Varying a minibinder against a bacterial GCN5-related N-acetyltransferase

The surface that this binder covered on its target, a bacterial GCN5-related N-acetyltransferase, was made mostly of helices and neighbouring loops, with nonpolar side chains lying among charged ones. The binder was a helical minibinder of 68 residues. All structures and changes in binding described here were computed, and none was measured in the lab.

Target sequence: MTAFTIEKLARHHPVEDFDCGEEALNRFLVRFAFPNQQANASQTYVGLAESRLIGFYTLVVSEVAYDEAPERLKKGLARYPVPLMLLARLAVSQMWQGQGAGAGLLKDAMRRTVQAADIGGIRALAAHAKDETARAFYDHFGFIPSPTDPLHLFVLTKDLQQMMRNTMPSSGTK

Starting binder sequence: MSDEPIYLTDDQMWALKVAIKMAELHLRAVKEEHKEGEISDKEFRKLKRKYSKKLRDLKKILKRARLR

The two are predicted to dock like this:
């Protein structure tokens, strides 16, 4: 079992050899993640063990059409697009898959979403699953599907906040 | 015994506990929605069964879980 740290993507990070088995995700990390971050179009965070990049995720401020949102997201809201944090990408290096790295990355994305929600309106964290395996991963963590697309999944910010209070290890917190 | 230990990393243990907590939150939300008349009896029974089963299954796994 190898622990890893998570940092915001920086120019010196060793992205060139990253391979999660999905060429589009590999290419995004290598070619577009840092420029998009400099442009404030997205923020990318990387998992590092020793000197190796083991995975990454990308956050983007986004929204979902009112009618595409689950009822629980819409409760109490006018019929306008629902503001979101989108987990646009989550990828783990092939060498590190199956060891809990994906859960560790998601944990960090949830934590940052809660932090961002303290500053601006974020109703939910959303993810767009590429296939059933990804959908089941998010479903496992309590994400709920869009009524119009089962591969578009959401977890309410208030649920993340409550979950973080109950699962965060801290002797100083009640 | 069918309850052999399952050894998990810190992140995998956290993931298991989060899944349990989220299922508990969903079950509570479904019960409140039913009490307030926001979902039908049929929909309530379906969702309650779903989250109760998920919670039961996850708690069985948690009973076997050990940090490695």
């Amino acid at each position: 079992m190898t622990a890893f740290t998570i940092e915001k993507l920086a120019r010196h990070h060793p992205v060139e050899d990253f391979d999660c088995g999905e060429e589009a995700l590999n290419r995004f990390l290598v070619r577009f993640a840092f420029p998009n971050q400099q442009a404030n179009a997205s923020q990318t965070y990387v998992g590092l063990a020793e000197s190796r990049l083991i995975g990454f995720y990308t956050l983007v401020v986004s929204e979902v059409a009112y009618d595409e949102a689950p009822e629980r997201l819409k409760k109490g809201l006018a019929r306008y697009p629902v503001p979101l944090m989108l987990l646009a990408r989550l990828a783990v290096s092939q060498m590190w898959q199956g060891q809990g790295a994906g859960a560790g990355l998601l944990k960090d994305a949830m934590r940052r979403t809660v932090q961002a929600a303290d500053i601006g309106g974020i109703r939910a964290l959303a993810a767009h699953a590429k296939d059933e395996t990804a959908r089941a991963f998010y479903d496992h963590f309590g994400f709920i599907p869009s009524p119009t697309d089962p591969l578009h999944l959401f977890v309410l910010t208030k649920d993340l906040q409550q979950m973080m209070r109950n699962t965060m290890p801290s002797s100083g917190t009640k | 015994m069918s309850d052999e230990p399952i050894y998990l990393t810190d992140d995998q243990m956290w993931a298991l506990k989060v899944a349990i907590k989220m299922a508990e939150l969903h079950l509570r939300a479904v019960k409140e929605e039913h009490k307030e008349g926001e979902i039908s009896d049929k929909e309530f029974r379906k969702l309650k069964r779903k989250y109760s089963k998920k919670l039961r299954d996850l708690k069985k796994i948690l009973k076997r879980a050990r940090l490695r």

At the start, the binder's first helix ran from target G100 and G104, across H140, F141 and M163, to R72. The binder loop after it reached target K75, and the second helix met target D139. Each design below was made from the running best and compared with it.

The first design carried A19Y. Benchmarked against the starting binder, it ranked far lower for predicted binding. Binder A19, in the first helix, had rested against target H140, and with tyrosine there the binder could not be placed reliably. The large ring probably had no room where the two proteins lay so close.

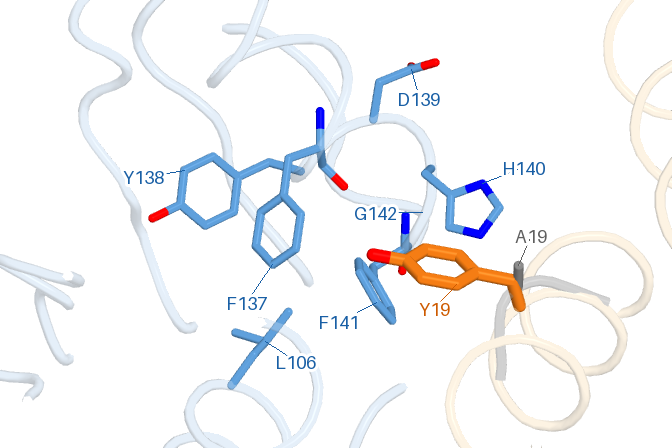
A19Y overlaid on the earlier pose, with the old side chain gray, the new one orange and target residues, including H140 and F141, blue. Throughout, dashed lines are the polar contacts of just the one model drawn; a bond that most other predictions lack is treated as absent in the text.

The next design combined E33D and K54R, which were predicted to leave binding essentially untouched. In the first helix, the shorter aspartate traded a salt bridge with target R72 for one with K75. In the second, arginine kept the hydrogen bond to the backbone of target D139 and added a salt bridge to that residue. The binder shifted, and its E36 also paired with target K75. These rearranged charge pairs brought no apparent net gain, and neither mutation was kept.

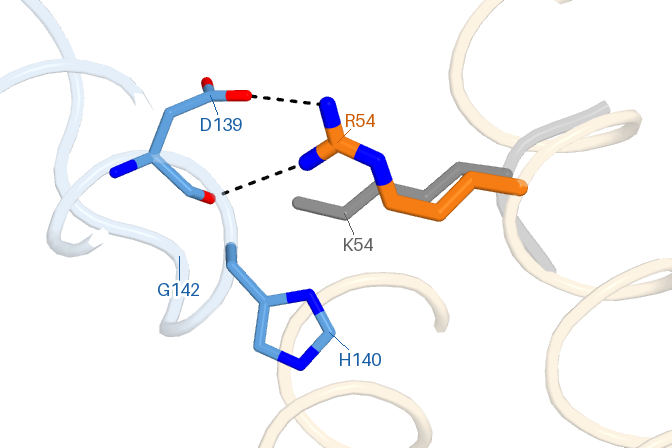
K54R beside target D139, H140 and G142.

R28Y and E38L together made predicted binding much weaker. Binder R28, in the first helix, had no consistent partner on the target, whereas loop residue E38 had formed a salt bridge with target K75. The variant had no dependable bound arrangement. Leucine cannot keep that charge pair, which may explain the loss, although the two mutations were not tested separately.

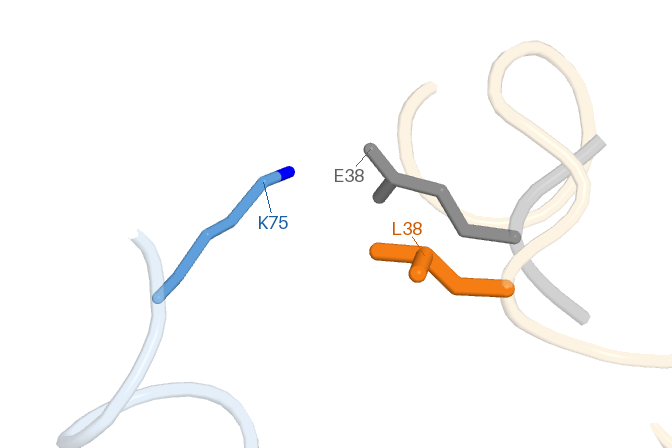
E38L overlaid on the earlier pose, next to target K75.

For the H26D variant, the interface was predicted to bind far worse. Binder H26, in the first helix, had hydrogen bonded to target R72 and the backbone of G142, and its replacement left the binder's position uncertain. Aspartate might seem a natural partner for arginine, but its charged side chain cannot donate a hydrogen bond and may have been poorly suited to lying against the target's backbone.

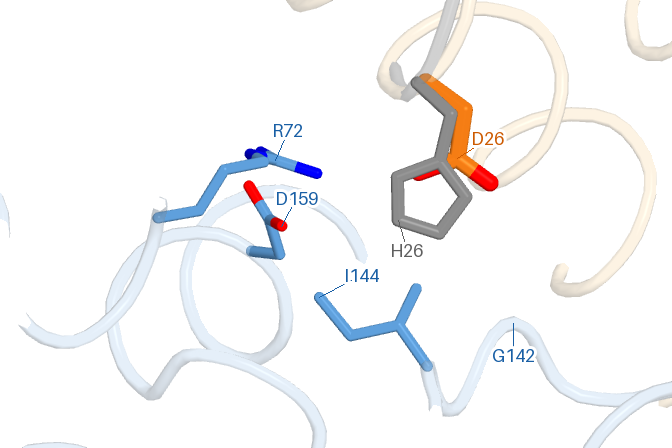
H26D overlaid on the earlier pose, among target R72, G142, I144 and D159.

Against the running best, the T9N variant ranked far higher for predicted binding. Threonine, in the binder loop before the first helix, had only grazed target M1. Asparagine formed a hydrogen bond to the backbone of target Q99, the binder shifted, and its Q12 also settled against Q99. The amide reaches farther than threonine's hydroxyl and plausibly secured this end of the helix. This design became the running best.

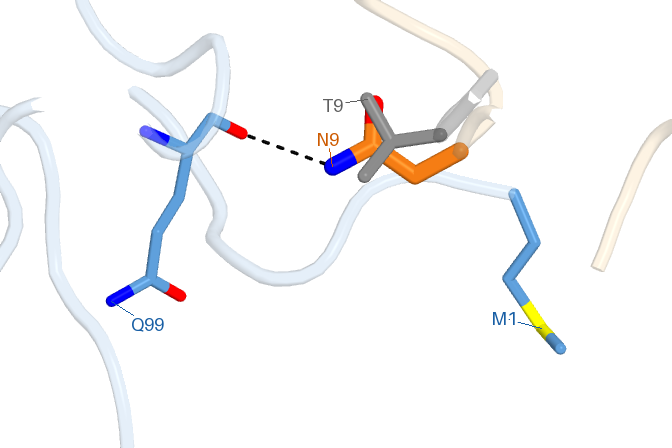
T9N with target M1 and Q99.

With A15L added, binding would probably be severely compromised. Binder A15, in the first helix, had sat against target F141, and no reliable complex emerged with leucine. A larger nonpolar group can suit an aromatic neighbour when there is a gap to fill, but here alanine's methyl group apparently took up the available space.

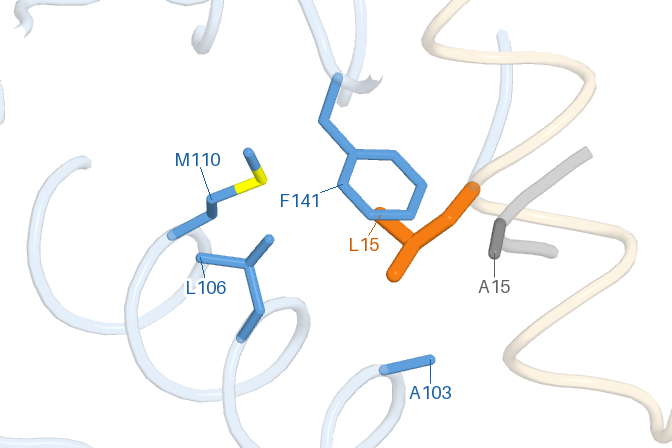
A15L with target A103, L106, M110 and F141.

W14T with M22D made computed binding much weaker. Both binder positions lay in the first helix, where W14 had leaned on target A103, K107, M110 and M163, and M22 on F141, G142, D159 and M163. The variant could not be positioned with confidence. The pair removed much nonpolar surface and put an acid near target D159, so either mutation could have been responsible.

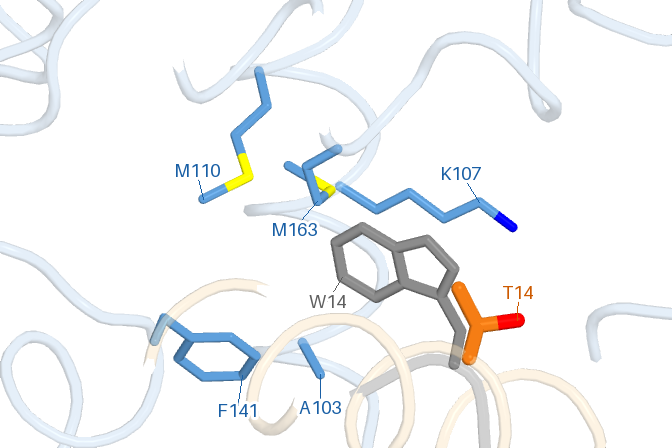
W14T overlaid on the earlier pose, among target A103, K107, M110, F141 and M163.

For the A19G variant, the modelled interface bound far better. Glycine only brushed target H140, where alanine had pressed against it. However, binder A15 gained a backbone hydrogen bond to H140, and binder L58 in the second helix came into contact with the same residue, while binder M22 lost touch with target D159. Glycine usually costs helix stability, but removing the methyl group seems to have let H140 nestle closer. A19G joined T9N in the running best.

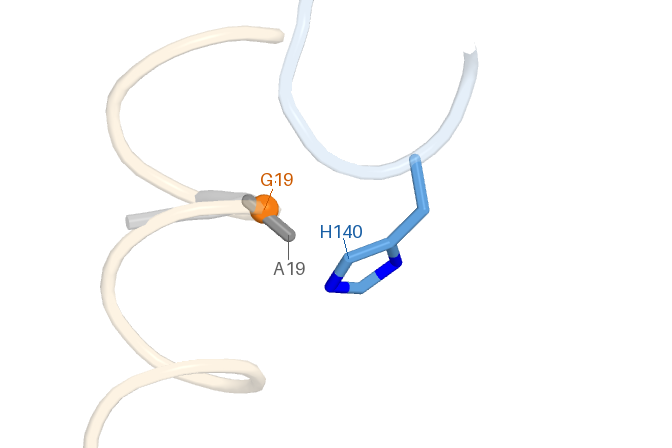
A19G beside target H140.

Benchmarked against that design, the K21R variant ranked about equally for predicted binding. The lysine, in the binder's first helix, had lain against target M163 and N166, and arginine retained only M163. One long, positive side chain apparently served about as well as the other, and K21 stayed.

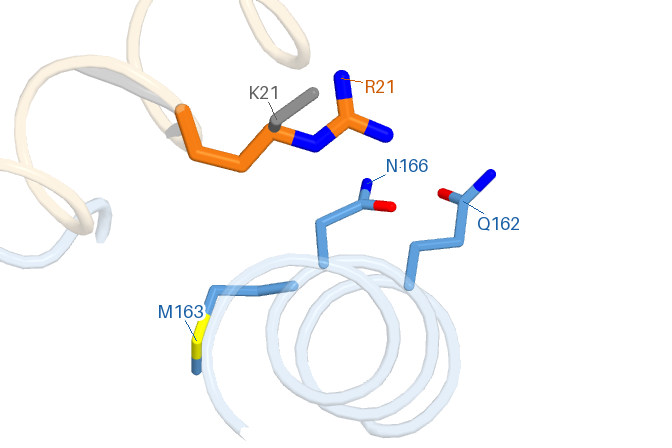
K21R with target Q162, M163 and N166.

The next design carried K17Y, which was expected to compromise binding badly. The lysine, in the first helix, had scarcely reached target T167, while tyrosine lay against target M168. But the binder moved, losing the salt bridges from its D11 to target K107 and from its E33 to target R72, along with the contact between its K21 and target M163. The local gain seems to have come at the expense of the fit along the helix.

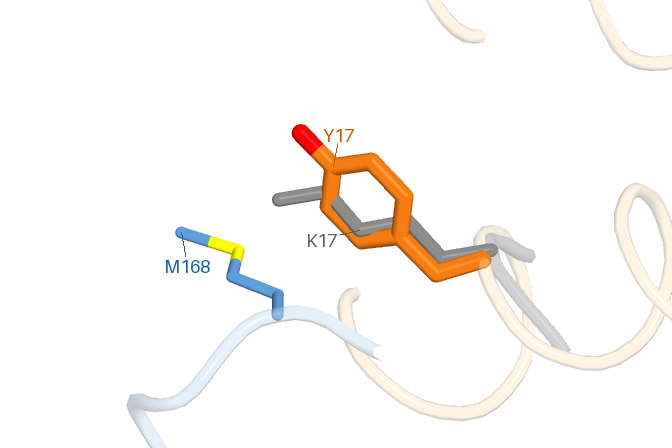
K17Y beside target M168.

V30L made predicted binding little different. Valine at this position in the binder's first helix had made only glancing contact with target R72, and leucine did the same. The extra carbon apparently found nothing useful to cover, and the running best stood.

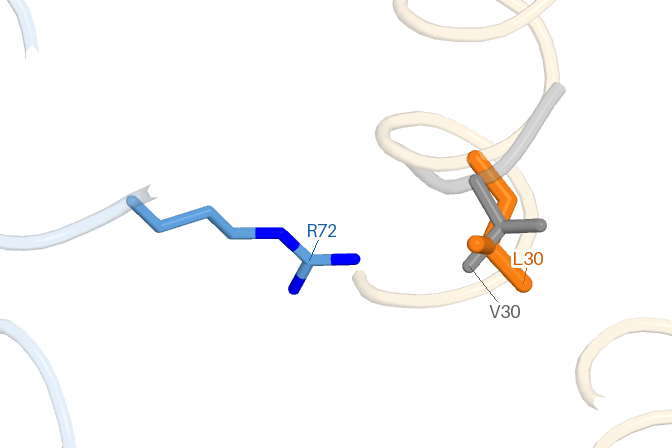
V30L beside target R72.

For the L25R variant, the interface was computed to bind far worse. Binder L25, in the first helix, had rested on target Q162, and with arginine there was no trustworthy placement. Although the acidic target D159 was nearby, so was K158, and a long, positive side chain may have been harder to accommodate than leucine.

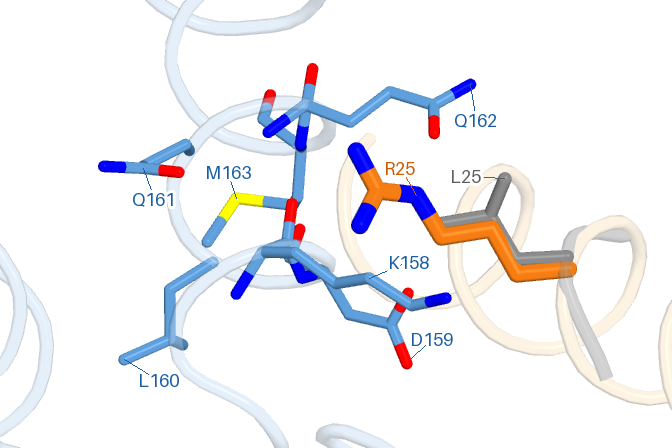
L25R overlaid on the earlier pose, with target residues K158 through M163.

Compared with the running best, the E32R variant ranked far lower for predicted binding. Binder E32, in the first helix, had made no lasting contact with the target. Arginine formed a salt bridge with target E63, but with the binder sitting in a different way. The charge reversal may have favored a poorer arrangement, so a new salt bridge is best judged along with the whole interface.

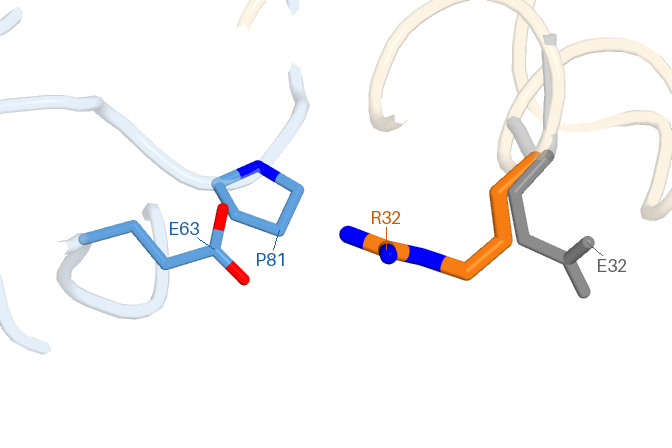
E32R near target E63 and P81, with the old binder overlaid on the new pose.

With W14V, binding would probably be greatly impaired. In the running best, binder W14 had spread across target A103, K107, F141, M163 and M168 and hydrogen bonded to T167. The valine variant had no well-defined place on the target. This single mutation suggested that being nonpolar was not enough here, and that the breadth of the tryptophan ring mattered.

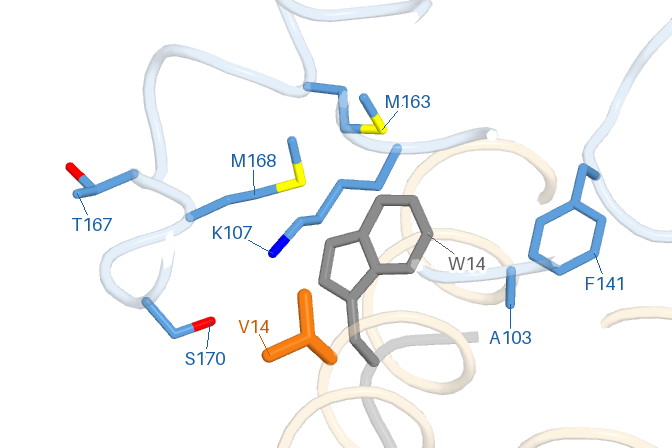
W14V with target residues including A103, K107, F141, M163, T167 and M168.

G19I and M22Q together made modelled binding much weaker. Binder G19 had lightly touched target H140, and binder M22 had covered target F141, G142 and M163. No convincing complex was found for the variant. Isoleucine probably crowded H140, and glutamine brought a polar amide to a largely nonpolar patch, but their effects could not be separated.

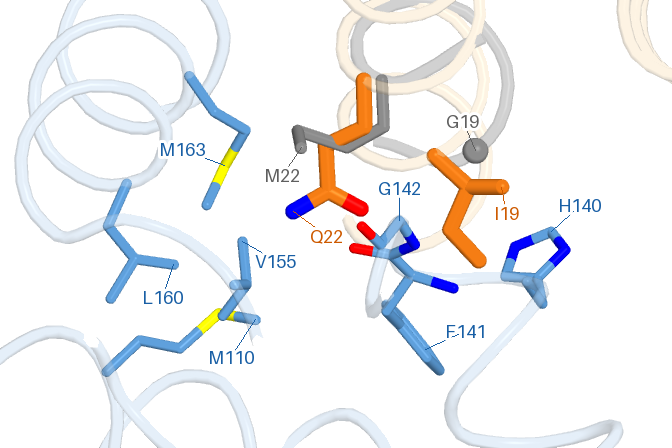
M22Q and G19I overlaid on the earlier pose, near target H140, F141, G142 and M163.

For the variant with H26N and A29Y, the interface was predicted to bind better. In the first helix, asparagine preserved histidine's hydrogen bonds to target R72 and the backbone of G142. Unlike the aspartate tried earlier, it is neutral and can both donate and accept. Binder A29 had hardly reached target R72, whereas tyrosine lay against R72 and D159 and hydrogen bonded to D159. Elsewhere, binder K21 lost contact with target M163 and N166, binder L25 left target Q162, and binder K50 approached the like-charged target R135. The tyrosine's contacts offered a plausible reason for the gain, but neither mutation was tested alone. Both were carried into the running best.

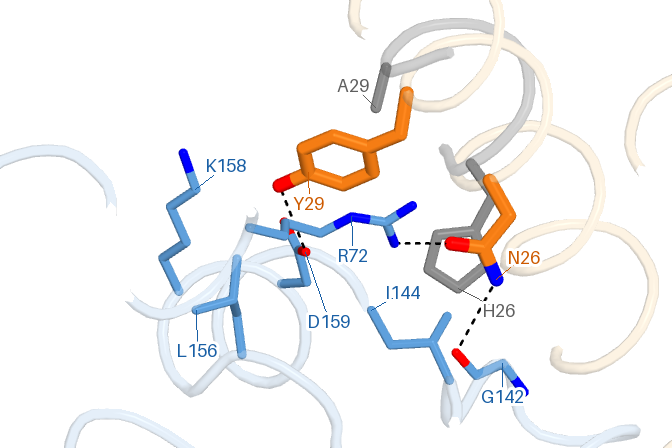
H26N and A29Y with target residues including R72, G142 and D159.

Benchmarked against this running best, the D11L variant ranked far lower for predicted binding. Binder D11, early in the first helix, had sat against target G100 and G104 and formed a salt bridge with K107. With leucine, the binder's placement became unreliable. The mutation removed the charge and added bulk beside the target's glycines, and either could have hurt.

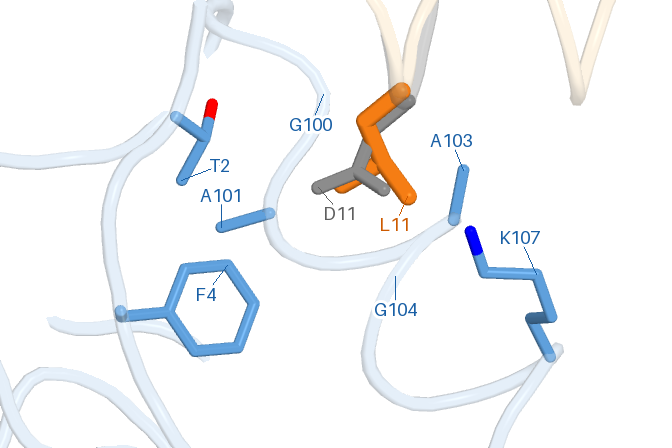
D11L overlaid on the earlier pose, near target G100, G104 and K107.

With D11Q and G19S together, binding would probably be heavily compromised. Binder D11 had paired with target K107 and binder G19 had skimmed target H140, but the variant gave no dependable structure of the complex. Glutamine is polar but cannot form a salt bridge, and serine put a side chain back beside H140. Either or both may have caused the drop.

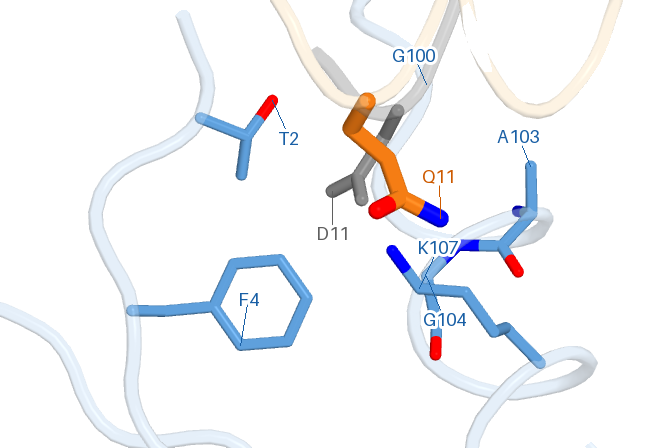
D11Q overlaid on the earlier pose, near target G100, A103, G104 and K107.

The best design overall carried T9N, A19G, H26N and A29Y. It ranked far above the starting binder for predicted binding, and its interface was modelled with confidence.

Final binder sequence: MSDEPIYLNDDQMWALKVGIKMAELNLRYVKEEHKEGEISDKEFRKLKRKYSKKLRDLKKILKRARLR

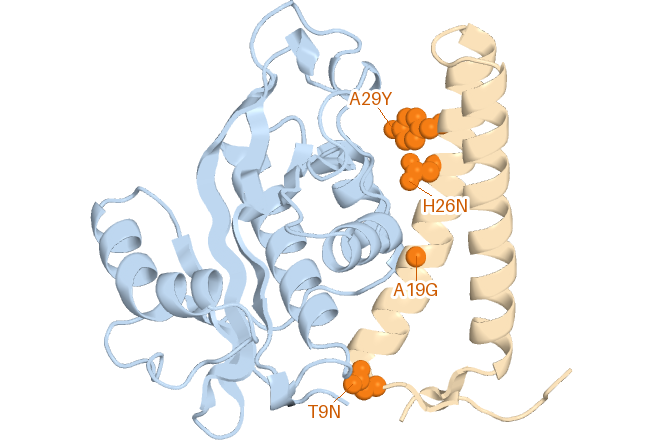
The whole final complex, with the target pale blue, the binder pale orange and the side chains that differ from the start as orange spheres.

Taken together, the predictions favored a binder whose first helix lay close along the target and carried most of the interface. At one end, they favored asparagine at binder position 9 to meet the backbone of target Q99, and a short acid at 11 to pair with target K107. In the middle, they favored a broad aromatic ring at binder position 14, against target A103, K107, M110, F141 and M163, with nonpolar binder V18, M22 and L25 continuing the contact. Facing target H140 and F141, very small residues did best, alanine at binder position 15 and glycine at 19.

Farther along, the predictions favored a neutral hydrogen-bonding side chain at binder position 26 together with tyrosine at 29, engaging target R72, G142 and D159 between them. Salt bridges lined the edge of the final design, from binder E33 to target R72, E38 to K75, and K50 and K54 to D139. Conservative swaps at binder positions 21 and 30, or at 33 and 54 together, made little predicted difference. The changes that the predictions argued against were added bulk at 15 or 19, a small side chain at 14, loss of the acid at 11, aspartate at 26, tyrosine at 17 and arginine at 25 or 32. Polar replacements at 22 and loss of the acid at 38 also looked risky, although they were seen only alongside other mutations.